Notes on a nanobody interface: one binder, one site, one swap at a time

Target, a DUF434 domain-containing protein from Eubacteriales (possibly one domain of it): MAKISRRGFDENDKRWFSDKELMKLKKAKEEVEWLINRDYKIEPVVNFVSNKYQFSIRQRDAIKRSVCSYKKKMIRESKKLPIDKVSEGTIYIDGFNLIITLEVALSKGTLIIGTDENIRDLAGLRGTYKIIDKTEEALNLIGMFFNEYDPSEVIFYLDSPVSNSGNLKYKILDHTKNWKFNTDVVLVNNADIILDKLDRVVSSDAAIIDKCISYFNIAKEIIDKYIQEANIIDLNT
Starting binder, a nanobody: EVQLVESGGGLVQAGGSLRLSCVASGITLGDSSMAWYRQPPGNERDWVATIGRGGTNYADSVKGRFTVSRDNAKNTLYLQMNSLEPEDTATYYCWDPRRVIWGQGTLVTVSS

Predicted starting complex, target first:
């Protein structure tokens, strides 16, 4: 029985991402990117700039998820596959990354669109996961998307140490058993180090897409097409 | 029942070359992602190379020396290893991420 919940929703986000705060965040993002484009390390720079503006933890996380160097942006763009190539073979999905991002979108939780055009949540997976009412909705939207683009096979990778990963595997397999393409779910100790070596990966995780052979920005495509009411913060404008 | 069988390992002097093969049965490799890993004696398995539909990727320690390839007619994955160094001594495994299946491994020993 799925728990009714709003993943990633935080009432304080209306305060932290108000129009006035967005103006400060955009200025701070520009300062952070100026430094990381000069090979300064992201973590110390985000901390230094965020301390100047006295940003909350949520605002600091938003900056971190929004920024990338120009060099990394160009590399990520060069690896990004057009969506019509989904039909050409197997899709390798960062399962928690995609599912949680869609659950946050459906919950109207805060999403950040990065300089690299990838959408990232502020919910963060911290070793625990609970199946919620939005979980099945997210799987339905994934199925609707892939039904249109018809991949040959879809493989979800889940981190086995995350609580309820086995229950999520079962729910995915049960939900997808009637999909017209082959689907499987693989539990592994660390999905990131597997996916960051593959091609045709679905993830917005910077650590994965910086190292993988190629990737699809499918979370953004699904949100743009099916979740028009999602709360997307764009610090690039 | 999917099986991956590696071969081509052996003893080689530093600077030499070897070509490893991985023959798949029970599954068609096609253009899906396949990888090589290696396990040095007493150490963890390390990623070596991946071949996918749209390209290849290599660990920094083997870049320029190793080449991964495949022959779909033979359902076989290859690893060409050139300019071998003693640090390349390991059991080499091919790996199918779709099934999380390992081969049995083939031992490569590089002597100085």
């Amino acid at each position: 029985m799925a728990k009714i919940s709003r993943r990633g929703f935080d009432e304080n986000d209306k305060r932290w991402f108000s129009d006035k705060e967005l103006m400060k965040l955009k200025k701070a993002k520009e300062e952070v990117e100026w430094l990381i484009n000069r090979d300064y390390k992201i973590e110390p720079v985000v901390n230094f700039v965020s301390n100047k503006y006295q940003f909350s933890i949520r605002q600091r996380d938003a900056i971190k998820r929004s920024v990338c160097s120009y060099k990394k942006k160009m590399i990520r763009e060069s690896k990004k596959l057009p969506i019509d190539k989904v039909s050409e073979g197997t899709i390798y999905i960062d399962g928690f990354n995609l599912i949680i991002t869609l659950e946050v979108a459906l919950s109207k939780g805060t999403l950040i669109i990065g300089t690299d055009e990838n959408i990232r949540d502020l919910a963060g997976l911290r070793g625990t996961y609970k199946i919620i009412d939005k979980t099945e909705e997210a799987l339905n939207l994934i199925g609707m998307f892939f039904n249109e683009y018809d991949p040959s096979e879809v493989i979800f990778y889940l981190d086995s140490p995350v609580s309820n990963s086995g229950n999520l595997k079962y729910k995915i397999l049960d939900h997808t058993k009637n999909w017209k393409f082959n689907t499987d779910v693989v539990l592994v100790n660390n999905a990131d180090i597997i996916l960051d070596k593959l091609d045709r990966v679905v993830s917005s995780d910077a650590a994965i897409i910086d190292k993988c052979i190629s990737y699809f920005n499918i979370a953004k495509e699904i949100i743009d097409k099916y979740i028009q009411e999602a709360n997307i913060i764009d610090l690039n404008t | 029942e999917v099986q991956l069988v590696e071969s081509g390992g052996g003893l080689v002097q530093a600077g030499g070359s070897l070509r490893l093969s991985c023959v798949a049965s029970g599954i068609t490799l096609g253009d899906s992602s396949m990888a090589w890993y290696r396990q040095p004696p007493g150490n963890e398995r390390d990623w070596v190379a991946t071949i996918g539909r749209g390209g290849t990727n290599y660990a920094d320690s083997v870049k320029g020396r190793f080449t991964v390839s495949r022959d779909n007619a033979k359902n076989t994955l290859y690893l060409q290893m050139n300019s071998l160094e003693p640090e390349d001594t390991a059991t080499y495994y091919c790996w199918d991420p779709r099934r999380v299946i390992w081969g049995q491994g083939t031992l490569v020993t590089v002597s100085s």

Residues are numbered sequentially along each chain as shown, not by an antibody scheme. Nothing here was measured at the bench: the structures and the binding effects alike are computational predictions.

The site combined helix, strand and loop. Helices supplied the target's E88, I194, K197 and K211; strands supplied Y92, Y157 and V186; loops supplied L198, D199, R200 and I213. It was therefore a mixed surface, with greasy patches set among charges of both signs.

In the starting model, all three CDRs took part. In CDR1, S33 bonded to Y92 and D199. In CDR2, T50 lay against K197, L198 and I213, R53 paired with E88, G54 bonded to D199, and N57 reached K211 and I213. In CDR3, W95 covered I194, P97 met Y157 and L198, and V100 sat on V186. Framework W47 lay over K197. Each mutant below was one swap on the incumbent, the best design so far.

Mutant 1. The swap was S33→R, in CDR1. S33 made a backbone H-bond to the target's Y92, lay against that ring, and H-bonded to D199 through its side chain. The likely effect of S33→R was that predicted binding got much weaker, so the incumbent stayed. The model gave no pose it could trust, so there were no new contacts to read. The probable reason was size: arginine is far bulkier than serine.

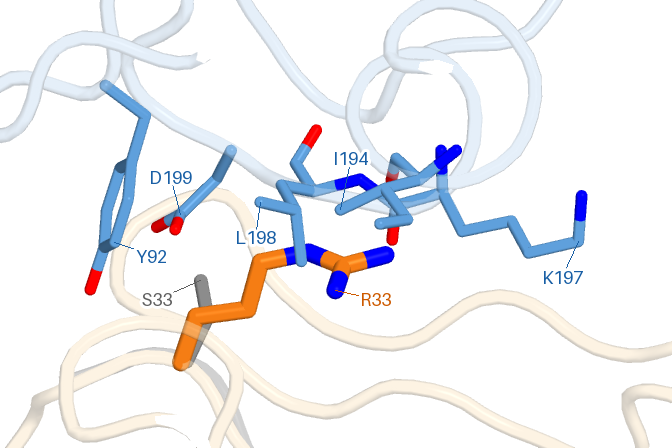
S33→R, with the variant laid onto the earlier design's pose, near Y92, K197, L198 and D199 (old side chain gray, new one orange, target residues blue). Here and below, any dashes link polar atoms that lie close in one sampled model; the text follows the consensus of the predictions, so the two can differ.

Mutant 2. The swap was S33→K, replacing the same serine and its contacts with Y92 and D199. Flag on S33→K: possible large loss of predicted affinity. The incumbent was kept. Again no reliable pose emerged. Lysine is also long and positively charged, and the nearby negative D199 did not rescue it in the prediction, which suggests that bulk mattered more than charge.

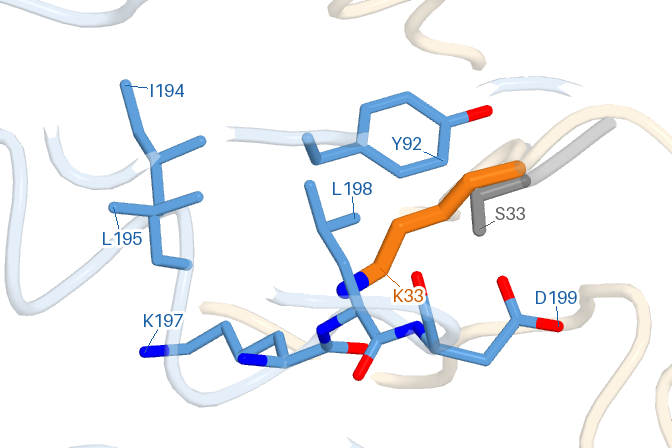
S33→K, with the variant laid onto the earlier design's pose, near Y92, I194, K197 and D199.

Mutant 3. The swap was R53→Y, in CDR2. R53 held E88 by a salt bridge and by an H-bond to its backbone, packed on E88 and R200, and made a backbone H-bond to D199. The R53→Y variant would presumably show predicted binding on par with the incumbent, which was retained. Y53 still packed on E88 and R200 and kept the backbone bond. Losing the salt bridge may have been offset by no longer placing arginine beside the like-charged R200.

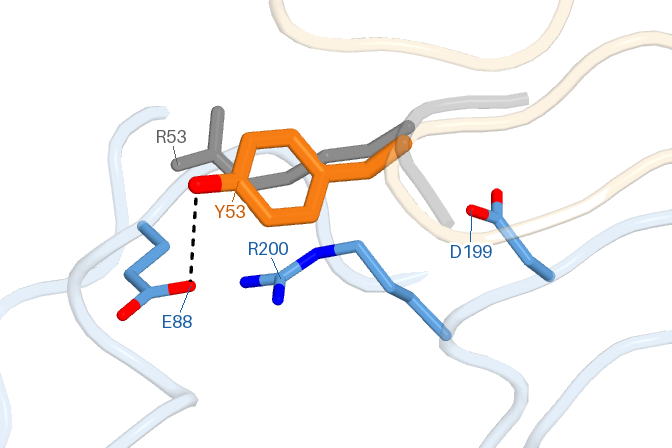
R53→Y, with the target's E88, D199 and R200.

Mutant 4. The swap was R98→F, in CDR3. In this model R98 was only loosely placed, close to several target residues, including Y92, E153, I155 and D184, without a firm contact. With R98→F, the predicted hold of the binder on the target loosened greatly, and the incumbent stood. No dependable pose came back. One inference is that a large, uncharged ring was a poor substitute for a positive charge near E153 and D184.

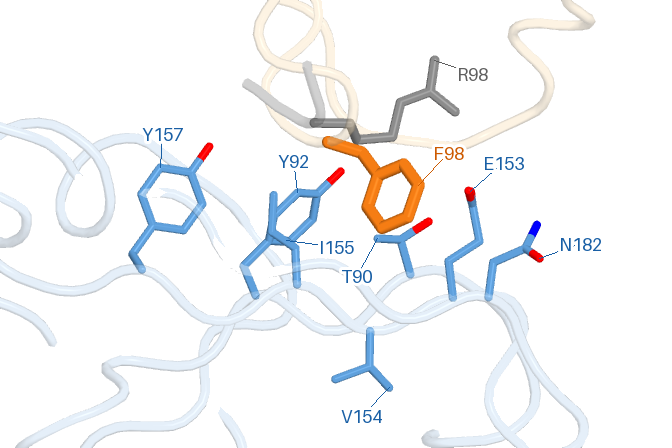
R98→F, with the target's T90, Y92, E153, I155 and Y157.

Mutant 5. The swap was N57→R, in CDR2. The N57 side chain H-bonded to the backbone of K211 and packed on I213. The likely effect of N57→R was that predicted binding got weaker; the incumbent remained. R57 kept both contacts and also packed on K211. Elsewhere, S33 exchanged its backbone bond to Y92 for a side-chain bond to the D199 backbone, P97 gained Y92 and R98 gained T90, while T50 lost L198 and R53 lost R200. Arginine beside lysine puts like charges together, a plausible cost.

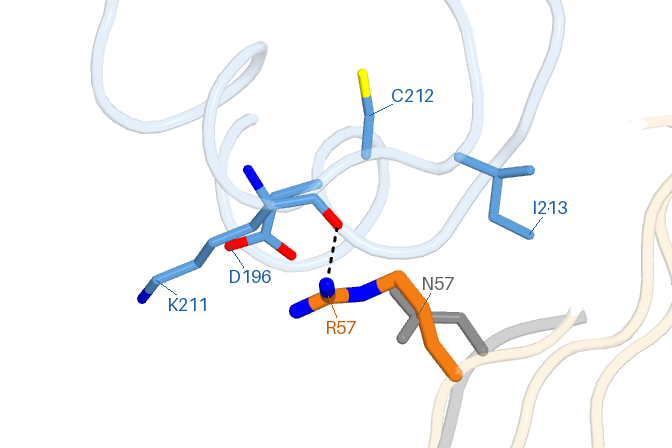
N57→R, with the target's D196, K211, C212 and I213.

Mutant 6. The swap was G54→R, in CDR2. G54 contributed a backbone H-bond to D199. Flag on G54→R: possible no-op for predicted affinity. The incumbent was not replaced. The binder had moved to a different pose, where R54 formed a salt bridge with D150, H-bonded to the backbone of P151 and packed on S152. Arginine pairs naturally with aspartate, but the shift means this result says little about position 54 at the original site.

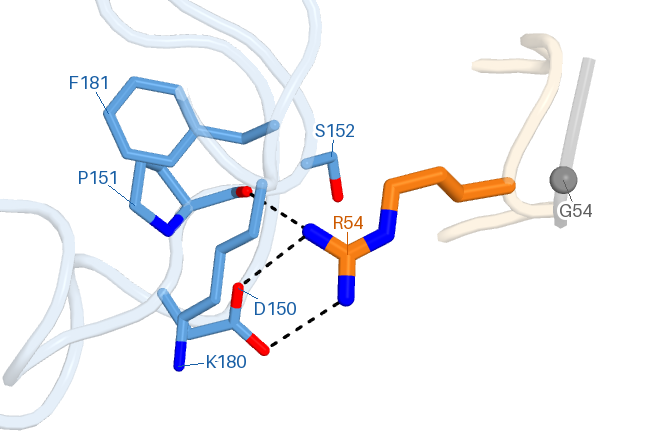
G54→R, with the old binder laid onto the new pose, near D150, P151, S152, K180 and F181.

Mutant 7. The swap was S33→A, back in CDR1, where serine had its bonds to Y92 and D199. The S33→A variant would presumably show stronger predicted binding than the incumbent, and it became the new incumbent. A33 kept the backbone H-bond to Y92 and the packing on its ring. The side-chain bond to D199 was gone, as was G54's backbone bond to D199. The contact list alone, which shows only losses, does not explain the gain; perhaps burying the serine hydroxyl had cost more than its bond returned.

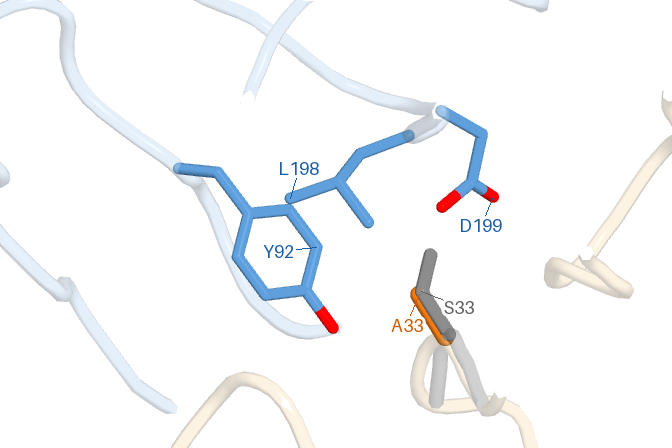
S33→A, with the target's Y92, L198 and D199.

Mutant 8. The swap was G54→T. In the new incumbent, G54 merely sat near D199. With G54→T, the predicted hold of the binder on the target tightened, and the swap was carried forward. T54 packed on L81 and R200, H-bonded through its side chain to D199 and S214, and made a backbone bond to D199. A small side chain with both a hydroxyl and a methyl plausibly suited this partly polar spot, where glycine had no side chain to offer.

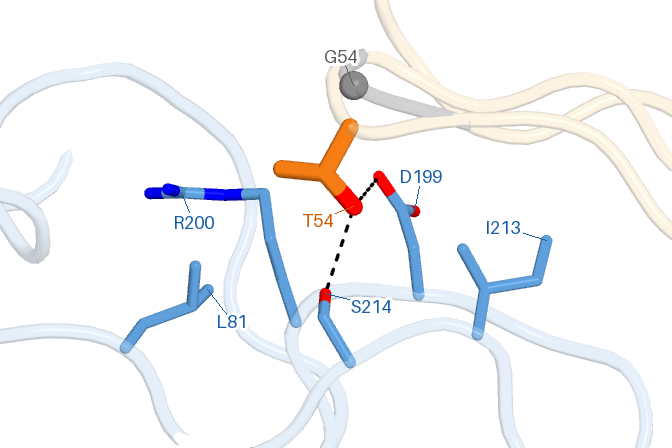
G54→T, with the target's L81, D199, R200, I213 and S214.

Mutant 9. The swap was S32→A, in CDR1. S32 lay at the margin, close to T90 and Y92 but with no firm contact. The likely effect of S32→A was that predicted binding got stronger, so this mutant became the incumbent. A32 had the same loose proximity to T90 and Y92. The contacts therefore do not account for the improvement.

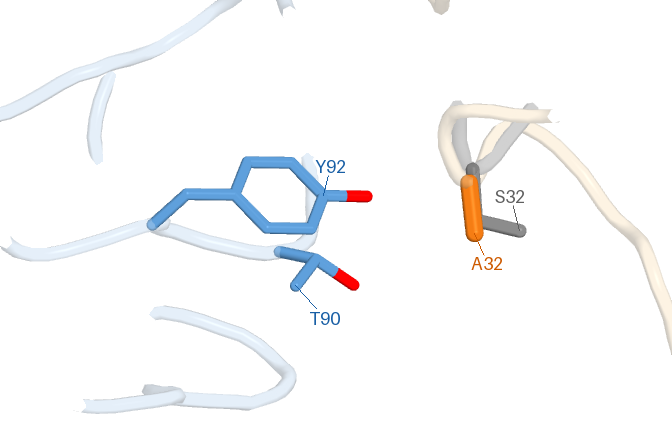
S32→A, with the target's T90 and Y92.

Mutant 10. The swap was T54→G, which undid the earlier change at this position. T54 had packing on L81 and R200 and H-bonds to D199 and S214. Flag on T54→G: possible loss of predicted affinity. The incumbent kept its threonine. G54 was again just near D199, with the other contacts gone. The reversal supports the inference that the threonine side chain itself was useful here.

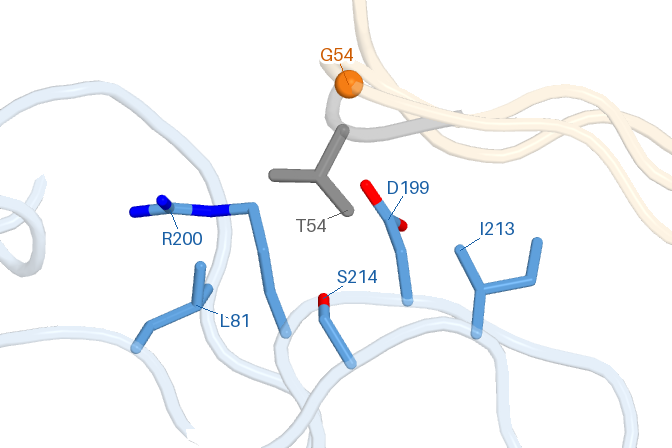
T54→G, with the target's L81, D199, R200, I213 and S214.

Mutant 11. The swap was R98→N, in CDR3. In the incumbent, R98 now formed a salt bridge with E153 and packed on I155. The R98→N variant would presumably show weaker predicted binding than the incumbent, which stayed in place. N98 H-bonded to T90, Y92 and E153 and packed on T90 and Y92; P97 gained Y92, but A33 lost its backbone bond to Y92. Asparagine is polar but carries no charge, so its H-bonds probably did not make up for the lost charge pairing.

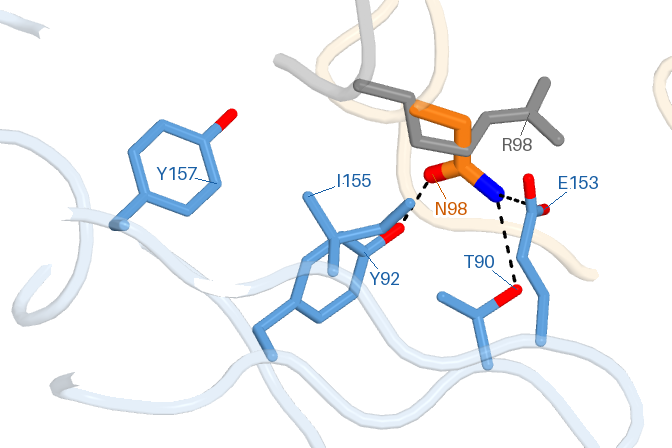
R98→N, with the target's T90, Y92, E153, I155 and Y157.

Mutant 12. The swap was R53→A. R53 still had its salt bridge with E88, its packing on E88 and R200, and its backbone bond to D199. With R53→A, the predicted hold of the binder on the target was unchanged, and the incumbent was kept. A53 retained only the backbone bond. As with tyrosine, the likely reading is that attraction to E88 and repulsion from R200 roughly cancelled.

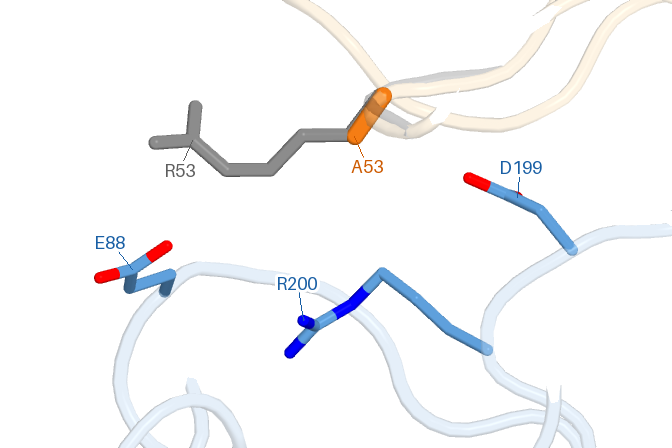
R53→A, with the target's E88, D199 and R200.

Mutant 13. The swap was G52→F, in CDR2. G52 sat near D199 without a firm contact. The likely effect of G52→F was that predicted binding got much weaker; the incumbent held. No trustworthy pose was found. Glycine has no side chain, so a large ring probably had no room.

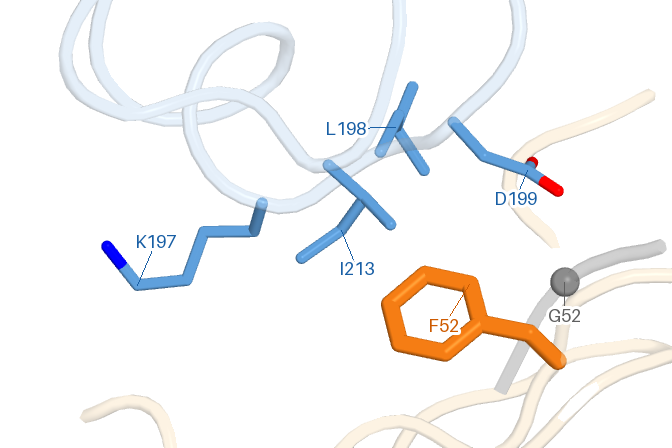
G52→F, with the target's K197, L198, D199 and I213.

Mutant 14. The swap was T56→I, in CDR2. T56 had only a marginal approach to I213. Flag on T56→I: possible no-op for predicted affinity. The incumbent was unchanged. I56 came no closer to I213 in any meaningful way, so the extra greasy surface probably found little to cover.

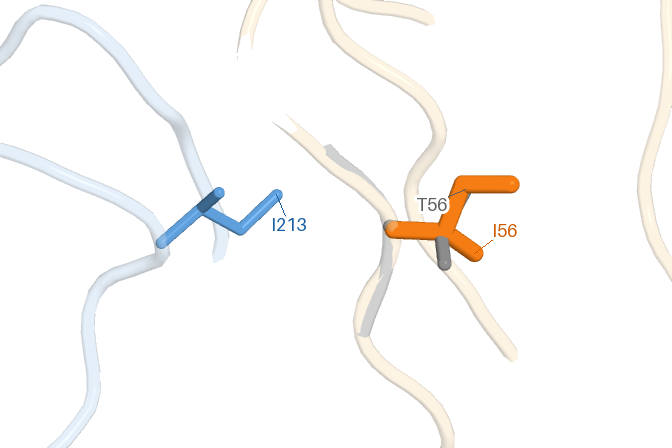
T56→I, with the target's I213.

Mutant 15. The swap was R98→V, replacing the arginine that bridged to E153 and packed on I155. The R98→V variant would presumably show weaker predicted binding than the incumbent, which was retained. V98 still packed on I155, but the salt bridge was gone; T50 also lost L198, and V100 lost V186. Valine can supply grease but not charge, a likely part of the deficit.

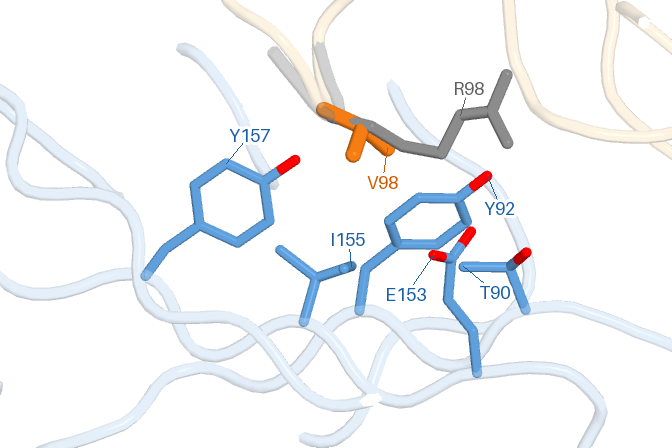
R98→V, with the target's T90, Y92, E153, I155 and Y157.

Mutant 16. The swap was G52→A, at the glycine near D199. With G52→A, the predicted hold of the binder on the target loosened, and the incumbent remained. A52 packed on D199, while T50 lost its packing on L198. Even one methyl group apparently crowded this position.

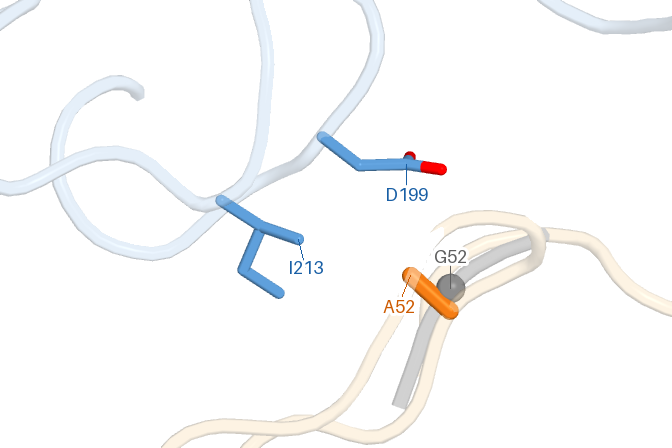
G52→A, with the target's D199 and I213.

Mutant 17. The swap was T50→D, in CDR2. The T50 side chain H-bonded to the backbone of K197, and the residue packed on K197, L198 and I213. The likely effect of T50→D was that predicted binding got much weaker, so the incumbent stood. No reliable pose resulted. Although K197 is positive, a negative charge set against greasy L198 and I213 was probably a poor fit.

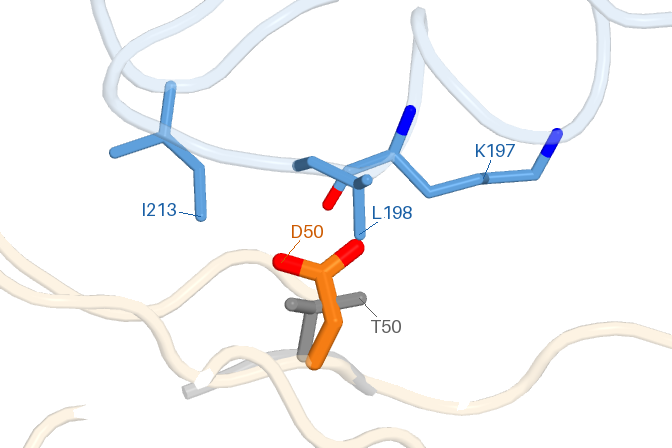
T50→D, with the variant laid onto the earlier design's pose, near K197, L198 and I213.

The last incumbent was the best design overall. It carried S33→A, G54→T and S32→A, and its predicted binding was much stronger than the starting binder's.

Final binder: EVQLVESGGGLVQAGGSLRLSCVASGITLGDAAMAWYRQPPGNERDWVATIGRTGTNYADSVKGRFTVSRDNAKNTLYLQMNSLEPEDTATYYCWDPRRVIWGQGTLVTVSS

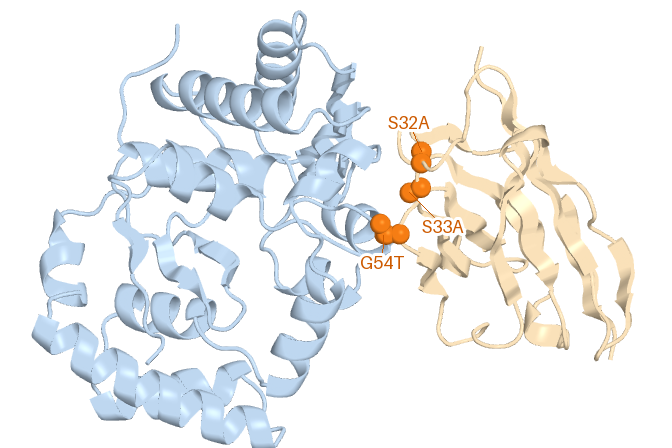
The whole final complex, target pale blue and binder pale orange, with the side chains that differ from the start as orange spheres.

What does this target want from a binder? The predictions favor a small, uncharged residue at position 33, against Y92: alanine did better than serine, and long, charged side chains did much worse. They favor threonine at 54, where it meets L81, D199, R200 and S214, and arginine at 98, opposite E153 and I155, since phenylalanine, asparagine and valine all fell short. Position 52 should stay glycine. Position 50 suits a small, neutral, polar residue such as threonine, though aspartate was the only alternative tried. At 57, asparagine was preferred to arginine, which probably crowds K211 with like charge. Alanine at 32 was favored for reasons the contacts do not show. Positions 53 and 56 looked tolerant, so they are places to adjust other properties. W47, W95, P97 and V100 supply packing against K197, I194, L198 and V186; they were never varied, so keeping them is prudent rather than proven. Above all, the predictions favor avoiding bulk at 33 and 52, and keeping the positive charge at 98.